The target was a PASTA domain-containing protein from Streptomyces.

Target sequence: MLNGSKFKISFAGLDLDFAQRLLLKSRLELGTVSKEDCGKDGKPGSVIAVDPHSPKTVSIGDTINLTLCAG

Starting antibody Fv, numbered sequentially along each chain: VH: QVHLEESGGGLVKPGGSLRLSCVASGFTFSDYDMSWIRQAPGKGLEWLSYIDEESEVISNADSMKGRFTISRDNARSSLYLQVHSLRVEDTAVYYCARVSWVLGGIDPALDHWGQGTLVTVSS VL: QSALTQPPSASGTPGQRVTISCSGSSSDLEGVAVHWYQQLPGTAPKLLIYSNYRRPSGVPDRFSGSRSGTSASLAISGLRSEDEADYYCAAWENLLNAFVFGTGTKVTVL

Computed backbone of the complex, before any changes:
């Protein structure tokens, strides 16, 4: 489990399913989920951006918006 | 050029203490998270500690809990590792490294490393 | 925390392709981005690959990374004598706010 009320989270490499599991384990809330073009090298369905994002820390109970690769 | 320079290593007896320093230049130090990593002679890399830019998130490897304290002084562009109760198995090269959250802030990478400072713990 | 598993060594002759695996428990690496670091003899490590397959500026395209399930792989094509080094995979463990390194692979050019 995470130490303290503030932490840093990497969503790199995750699809929505794994990102939701990570949010649950981290006691964070899922906000909006949107899709954006991520070019030919992107993996469709993978997380390519978050808001708020590092270097900003997040706290338990924060809402995290996800942007997924549409392809 | 991004540069990280470690210092404070040397020969110390078991049970002793050292303060390792890392001075940064060529970038805005206060914008970056930092980490310490060590490597015992002939062995692999071992992550030790992490500190974010505002010292709000600090984490340490289990093997080092209670003995190592990471800190930073953004005004002096410096990272520190206070090491107590040293043992022979703590003999290693100690590296500082810059953490960059790449790929739009979702992927932390150790993108620049110092040259390391050698700590030798011996009777 | 347990290190990620890599073979202890790999070798090839100049021009060959060498691959290095990196694996952990399914929960440690499943879906998570993997980085690769090169450590030339007597020097500090250097970031070689980030985000599974992306190369920092200055890294030749004969180095490539990939992912499959809970495994990651680094490939070195067109092997050269200057590629003789130790190679480490690494990942960020969100539950611990920590990096974890692989056990390391010594690449020898024969």

All structures and effects on binding described here were computed by a predictive model, and none was measured.

The first mutant carried VH D33F in CDR-H1. In the starting design, which served as the initial reference, D33 formed a salt bridge with K8 in a target loop. Predicted affinity was much lower, and the complex could not be modelled with confidence. Phenylalanine is bulky and uncharged, so the substitution probably deprived the lysine of a charge partner and may also have crowded it.

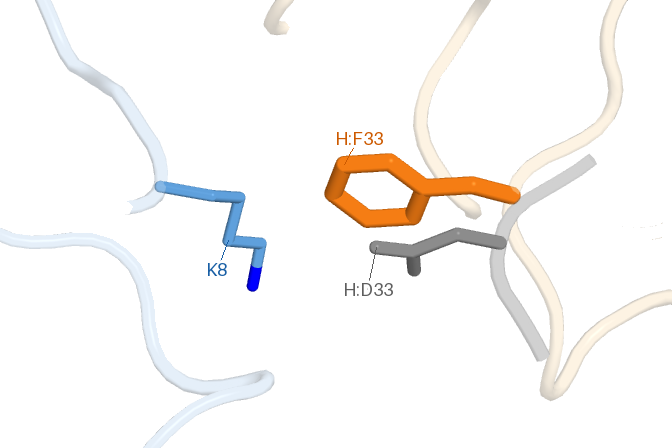
VH D33F beside target K8, with the old side chain in gray, the new one in orange and the target in blue. In every panel, a dashed line is a polar contact in that particular model; the text follows the consensus of the predictions, so the two can differ.

VH D33N was next combined with VL N94G. Whereas D33 paired with target K8, N94 in CDR-L3 lay against target I9, S10 and L22 and hydrogen-bonded to the S10 backbone. This mutant was a far poorer predicted binder, with no reliable binding geometry. Asparagine keeps the size of aspartate without its charge, and glycine has no side chain for packing or hydrogen bonding. Either loss could have been responsible.

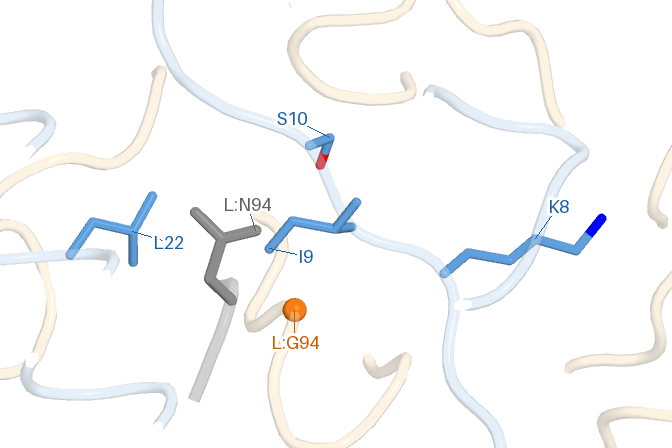
VL N94G with target K8, I9, S10 and L22.

VL L95V shortened a CDR-L3 residue that only grazed target L2. Predicted affinity was essentially unchanged, and the reference was retained. The valine made marginal contact with target K25, while VH E56 stopped packing against target K6. Both leucine and valine apparently sat too loosely at the edge of the interface for the exchange to matter.

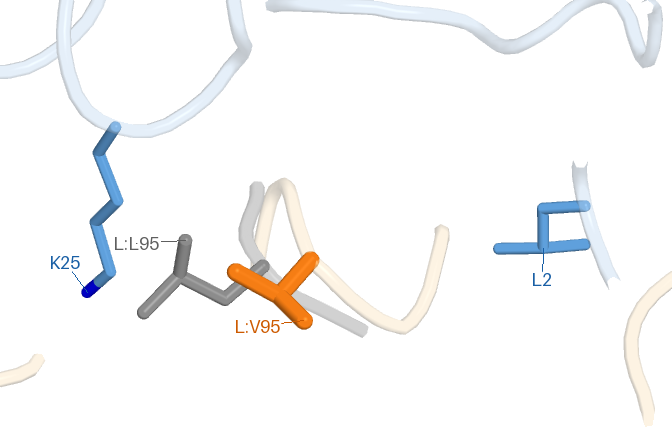
VL L95V with target L2 and K25.

VL A33W was made in CDR-L1, where the alanine rested against target A12 and shared a main-chain hydrogen bond with it. The mutant was expected to be a weaker binder than the reference. Its position on the target was uncertain, so no new contacts could be assigned. Backbones that hydrogen-bond must approach closely, and there may have been too little room for an indole ring.

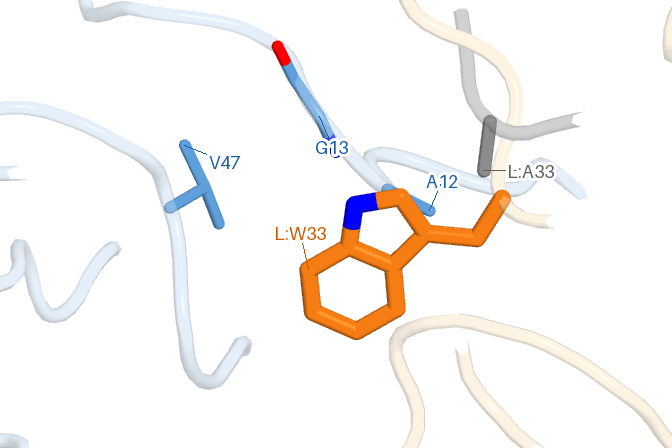
VL A33W with target A12, G13 and V47.

VL N94W replaced the asparagine that bonded to the backbone of target S10 and packed among I9, S10 and L22. The substitution was predicted to diminish binding sharply, and no dependable model of the complex emerged. Tryptophan offers more hydrophobic surface, but it probably could neither fit between the target loop and the helix bearing L22 nor reproduce the amide's hydrogen bond.

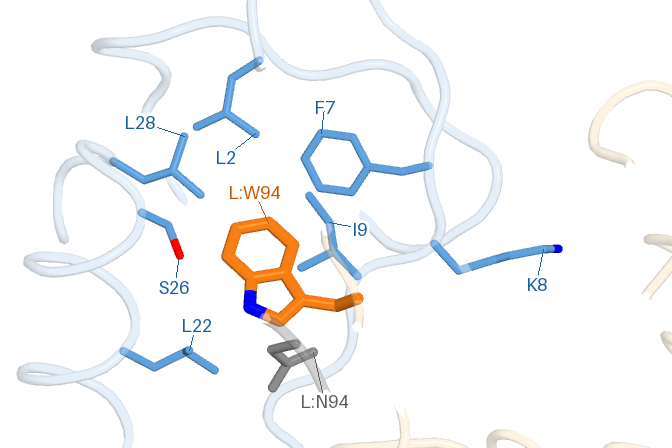
VL N94W with target residues including F7, K8, I9 and L22.

Another mutant paired VH D52R with VL A33Q. D52, in CDR-H2, lay against target K8, and A33 contacted target A12. Predicted affinity was lower, and the binding mode was unresolved. Arginine would bring a positive charge close to a lysine, while glutamine would add bulk at the same close approach where tryptophan had been tried. Both were plausible liabilities, but their effects were not separated.

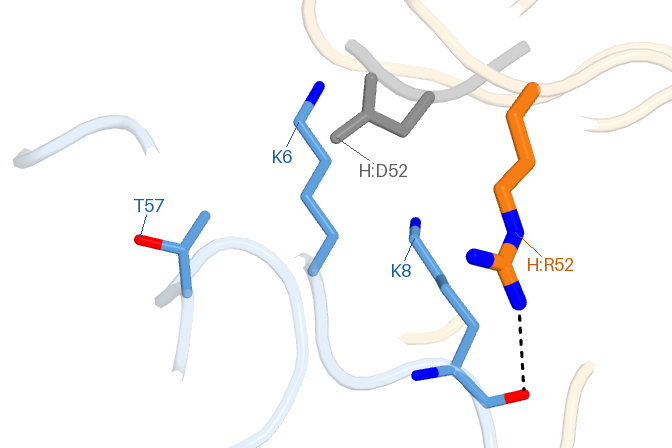
VH D52R with target K6, K8 and T57.

VH Y50H altered a CDR-H2 tyrosine that made only glancing contact with target K8. The mutant and the reference were comparable predicted binders, so the substitution was not adopted. The histidine had no persistent target contact, although VH I106 gained packing against target F11. The tyrosine's brush with the lysine appeared to contribute little.

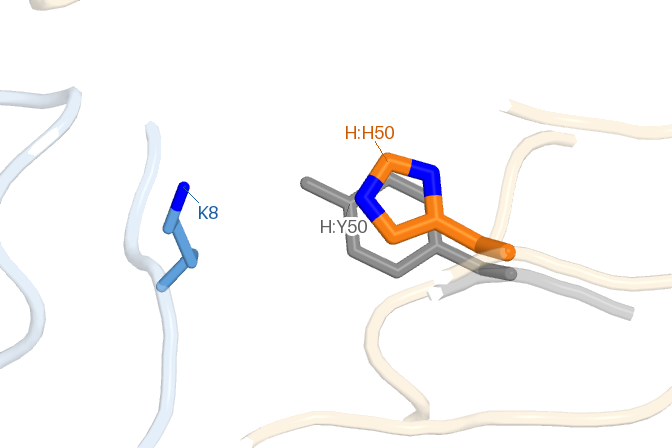
VH Y50H near target K8.

VH G105Q and VL N97W were introduced together. G105 in CDR-H3 scarcely reached target S54, and N97 in CDR-L3 hydrogen-bonded to the backbone of target K8. A much weaker binder was expected from this pair, and the antibody could not be placed reliably on the target. Tryptophan may have disrupted the hydrogen bond, or the loss of glycine may have restricted the shape of CDR-H3. Neither substitution was tested alone.

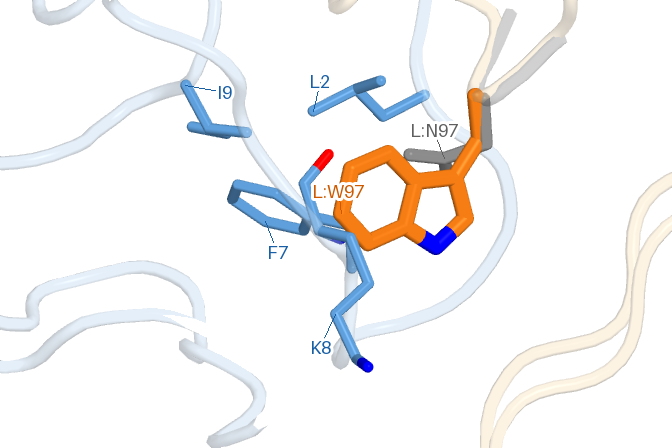
VL N97W, overlaid on the pose of the reference, with target L2, F7, K8 and I9.

VH I106L changed a central CDR-H3 residue. The main chain of I106 hydrogen-bonded to target S10 and to the backbones of F11 and A12, and the residue packed against A12, V47 and the strand residues I48, A49 and V50. Predicted affinity was higher, and this mutant became the reference. Leucine preserved the hydrogen bonds and all the packing except that with A49, so the contacts alone did not explain the gain. Moving the branch point away from the backbone may have let an equally hydrophobic side chain settle with less strain.

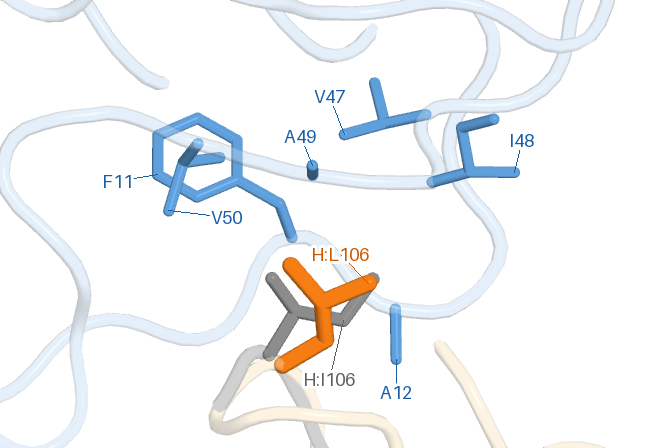
VH I106L with target F11, A12 and V47 to V50.

On this background, VL L95F was combined with VL N97Q. In the reference, L95 packed against target L2 and K25, and N97 bonded to the backbone of target K8. Together the substitutions were predicted to boost binding, and both were carried into the new reference. F95 lay against target M1, while Q97 kept the bond to K8 and added packing on F7 and K8. VL A33 lost its main-chain hydrogen bond to target A12. The longer amide plausibly filled more space while preserving the polar contact, but the gain could not be assigned to either substitution.

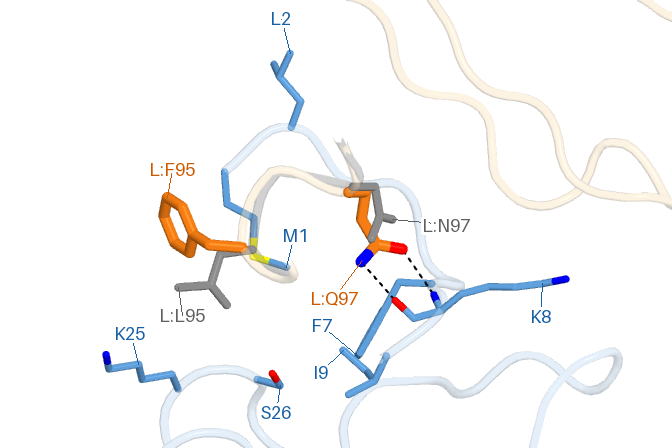
VL N97Q and VL L95F with target residues including M1, L2, F7, K8 and K25.

VL Y53F removed the hydroxyl from a CDR-L2 tyrosine that, in the current reference, was only just in contact with target D41. Predicted affinity stayed about level, and the tyrosine was kept. The phenylalanine made no consistent contact, and VH E56 lost its salt bridge with target K6. These peripheral interactions seemed largely dispensable.

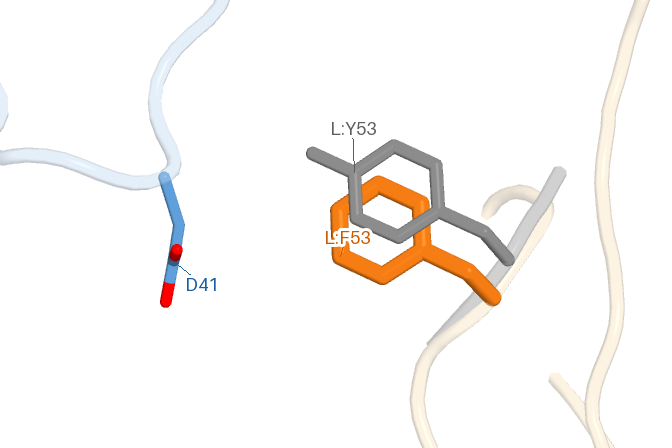
VL Y53F near target D41.

VL F95N exchanged the aromatic ring lying on target M1 for a short amide. The result was a poorer predicted binder. The asparagine only skimmed target M1 and K25, although VH V57 gained packing against target K8. It had probably given up the ring's hydrophobic contact without reaching a polar partner in return.

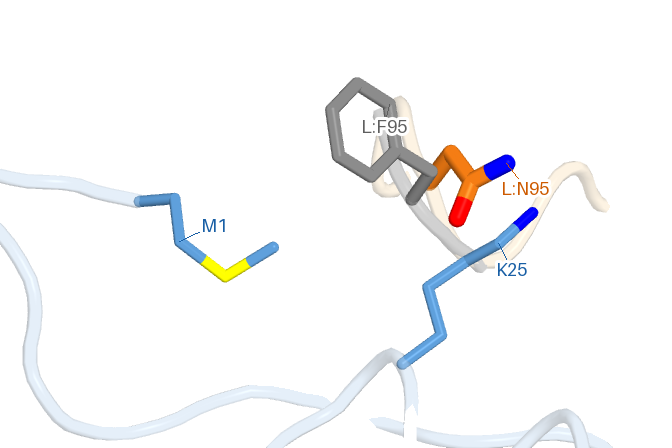
VL F95N with target M1 and K25.

VH V57G was then tested with VL N94W. V57, in CDR-H2, packed against target K6, F7 and T57, while N94 contacted target I9 and L22 and bonded to the S10 backbone. Predicted affinity was far lower, with no trustworthy arrangement of the complex. Glycine would remove the valine's packing surface, but N94W alone had caused a large predicted loss on the starting background and could have accounted for this one.

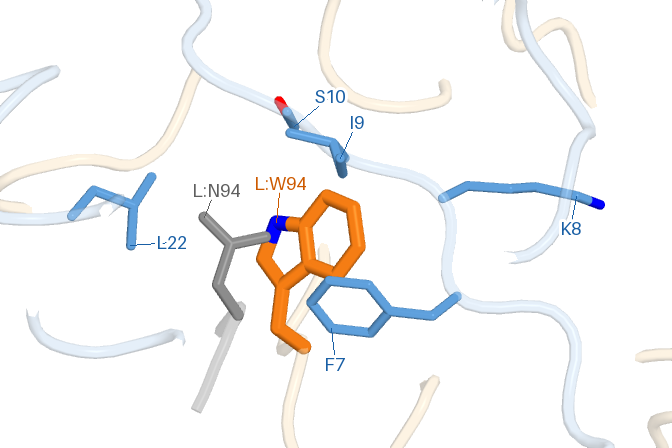
VL N94W with target F7, K8, I9, S10 and L22.

VL N94P placed proline at the same position, in place of the amide that met target I9, L22 and the S10 backbone. This substitution was predicted to diminish binding severely. Proline retained only the L22 contact, and VL A33 no longer packed against target A12. In VH, D52 gained a salt bridge with target K8, E56 a hydrogen bond to T57, and W101 packing on P55, but these did not compensate. Proline cannot donate a hydrogen bond and may also have distorted CDR-L3. Like the glycine and tryptophan mutants, it was consistent with a need for a compact polar side chain here.

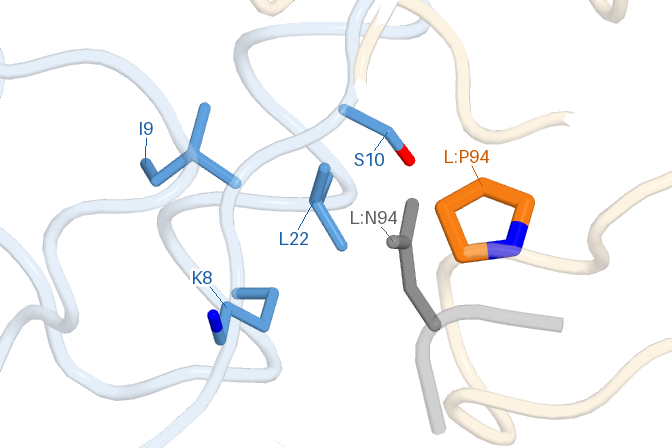
VL N94P with target K8, I9, S10 and L22.

VL F95Q replaced the phenylalanine that packed on target M1 with glutamine. The mutant was expected to be a stronger binder and became the reference. Q95 packed against K25 and hydrogen-bonded to S26, both in a target helix. Elsewhere, VH E56 lost its salt bridge with target K6 and gained a hydrogen bond to T57. Glutamine's extra methylene probably let it reach a partner that asparagine could not, while its amide offered a bond unavailable to leucine, valine or phenylalanine.

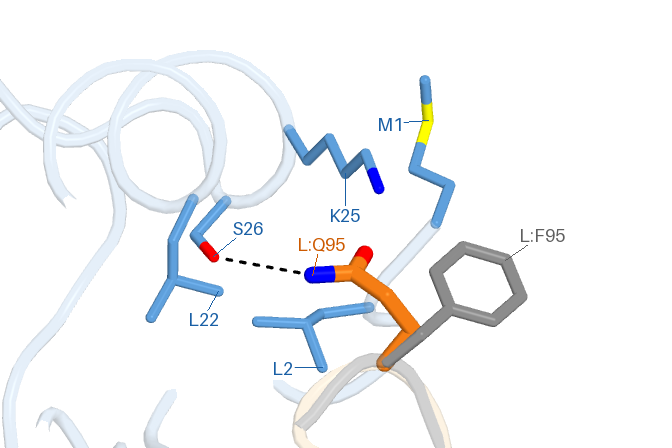
VL F95Q with target M1, L2, L22, K25 and S26.

This mutant was the best design overall, differing from the start by VH I106L, VL L95Q and VL N97Q. Its predicted affinity was much higher than that of the starting design, although its interface was modelled with only moderate confidence.

Final antibody Fv: VH: QVHLEESGGGLVKPGGSLRLSCVASGFTFSDYDMSWIRQAPGKGLEWLSYIDEESEVISNADSMKGRFTISRDNARSSLYLQVHSLRVEDTAVYYCARVSWVLGGLDPALDHWGQGTLVTVSS VL: QSALTQPPSASGTPGQRVTISCSGSSSDLEGVAVHWYQQLPGTAPKLLIYSNYRRPSGVPDRFSGSRSGTSASLAISGLRSEDEADYYCAAWENQLQAFVFGTGTKVTVL

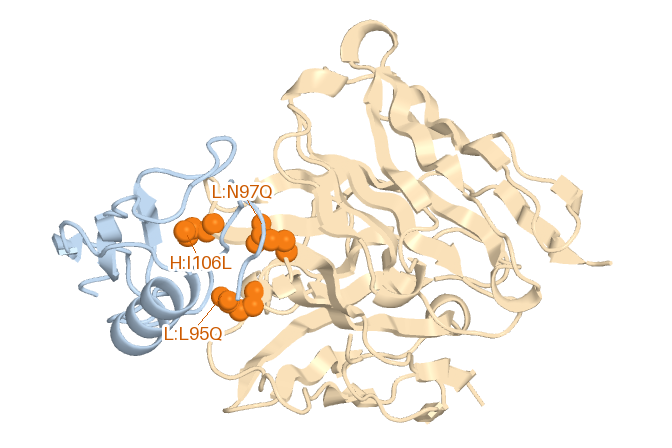
The final complex, with the target in pale blue, the antibody in pale orange and the side chains that differ from the start as orange spheres.

Overall, the predictions favored a binder that gripped the target loop from K6 to A12. Target K8 was met by the acidic VH residues D33, D52 and E53, with VH V57 and W101 packing along the loop, although V57 and D52 were changed only alongside other substitutions and E53 and W101 were never varied. At VH 106, leucine was preferred to isoleucine for covering target V47 to V50 while its backbone bonded to S10, F11 and A12. In VL, the predictions favored a small residue at 33 against target A12, asparagine at 94 for the S10 backbone, and glutamine at 95, long and polar enough to reach K25 and S26. An amide at VL 97 bonded to the target K8 backbone, with glutamine supported only as part of a double mutant.

The changes to avoid, on these predictions, were removing acidic charge or adding positive charge near target K8, enlarging VL A33, replacing VL N94, and using the shorter amide at VL 95. Conservative substitutions at the margins, at VH Y50 and VL Y53, made little difference to predicted affinity.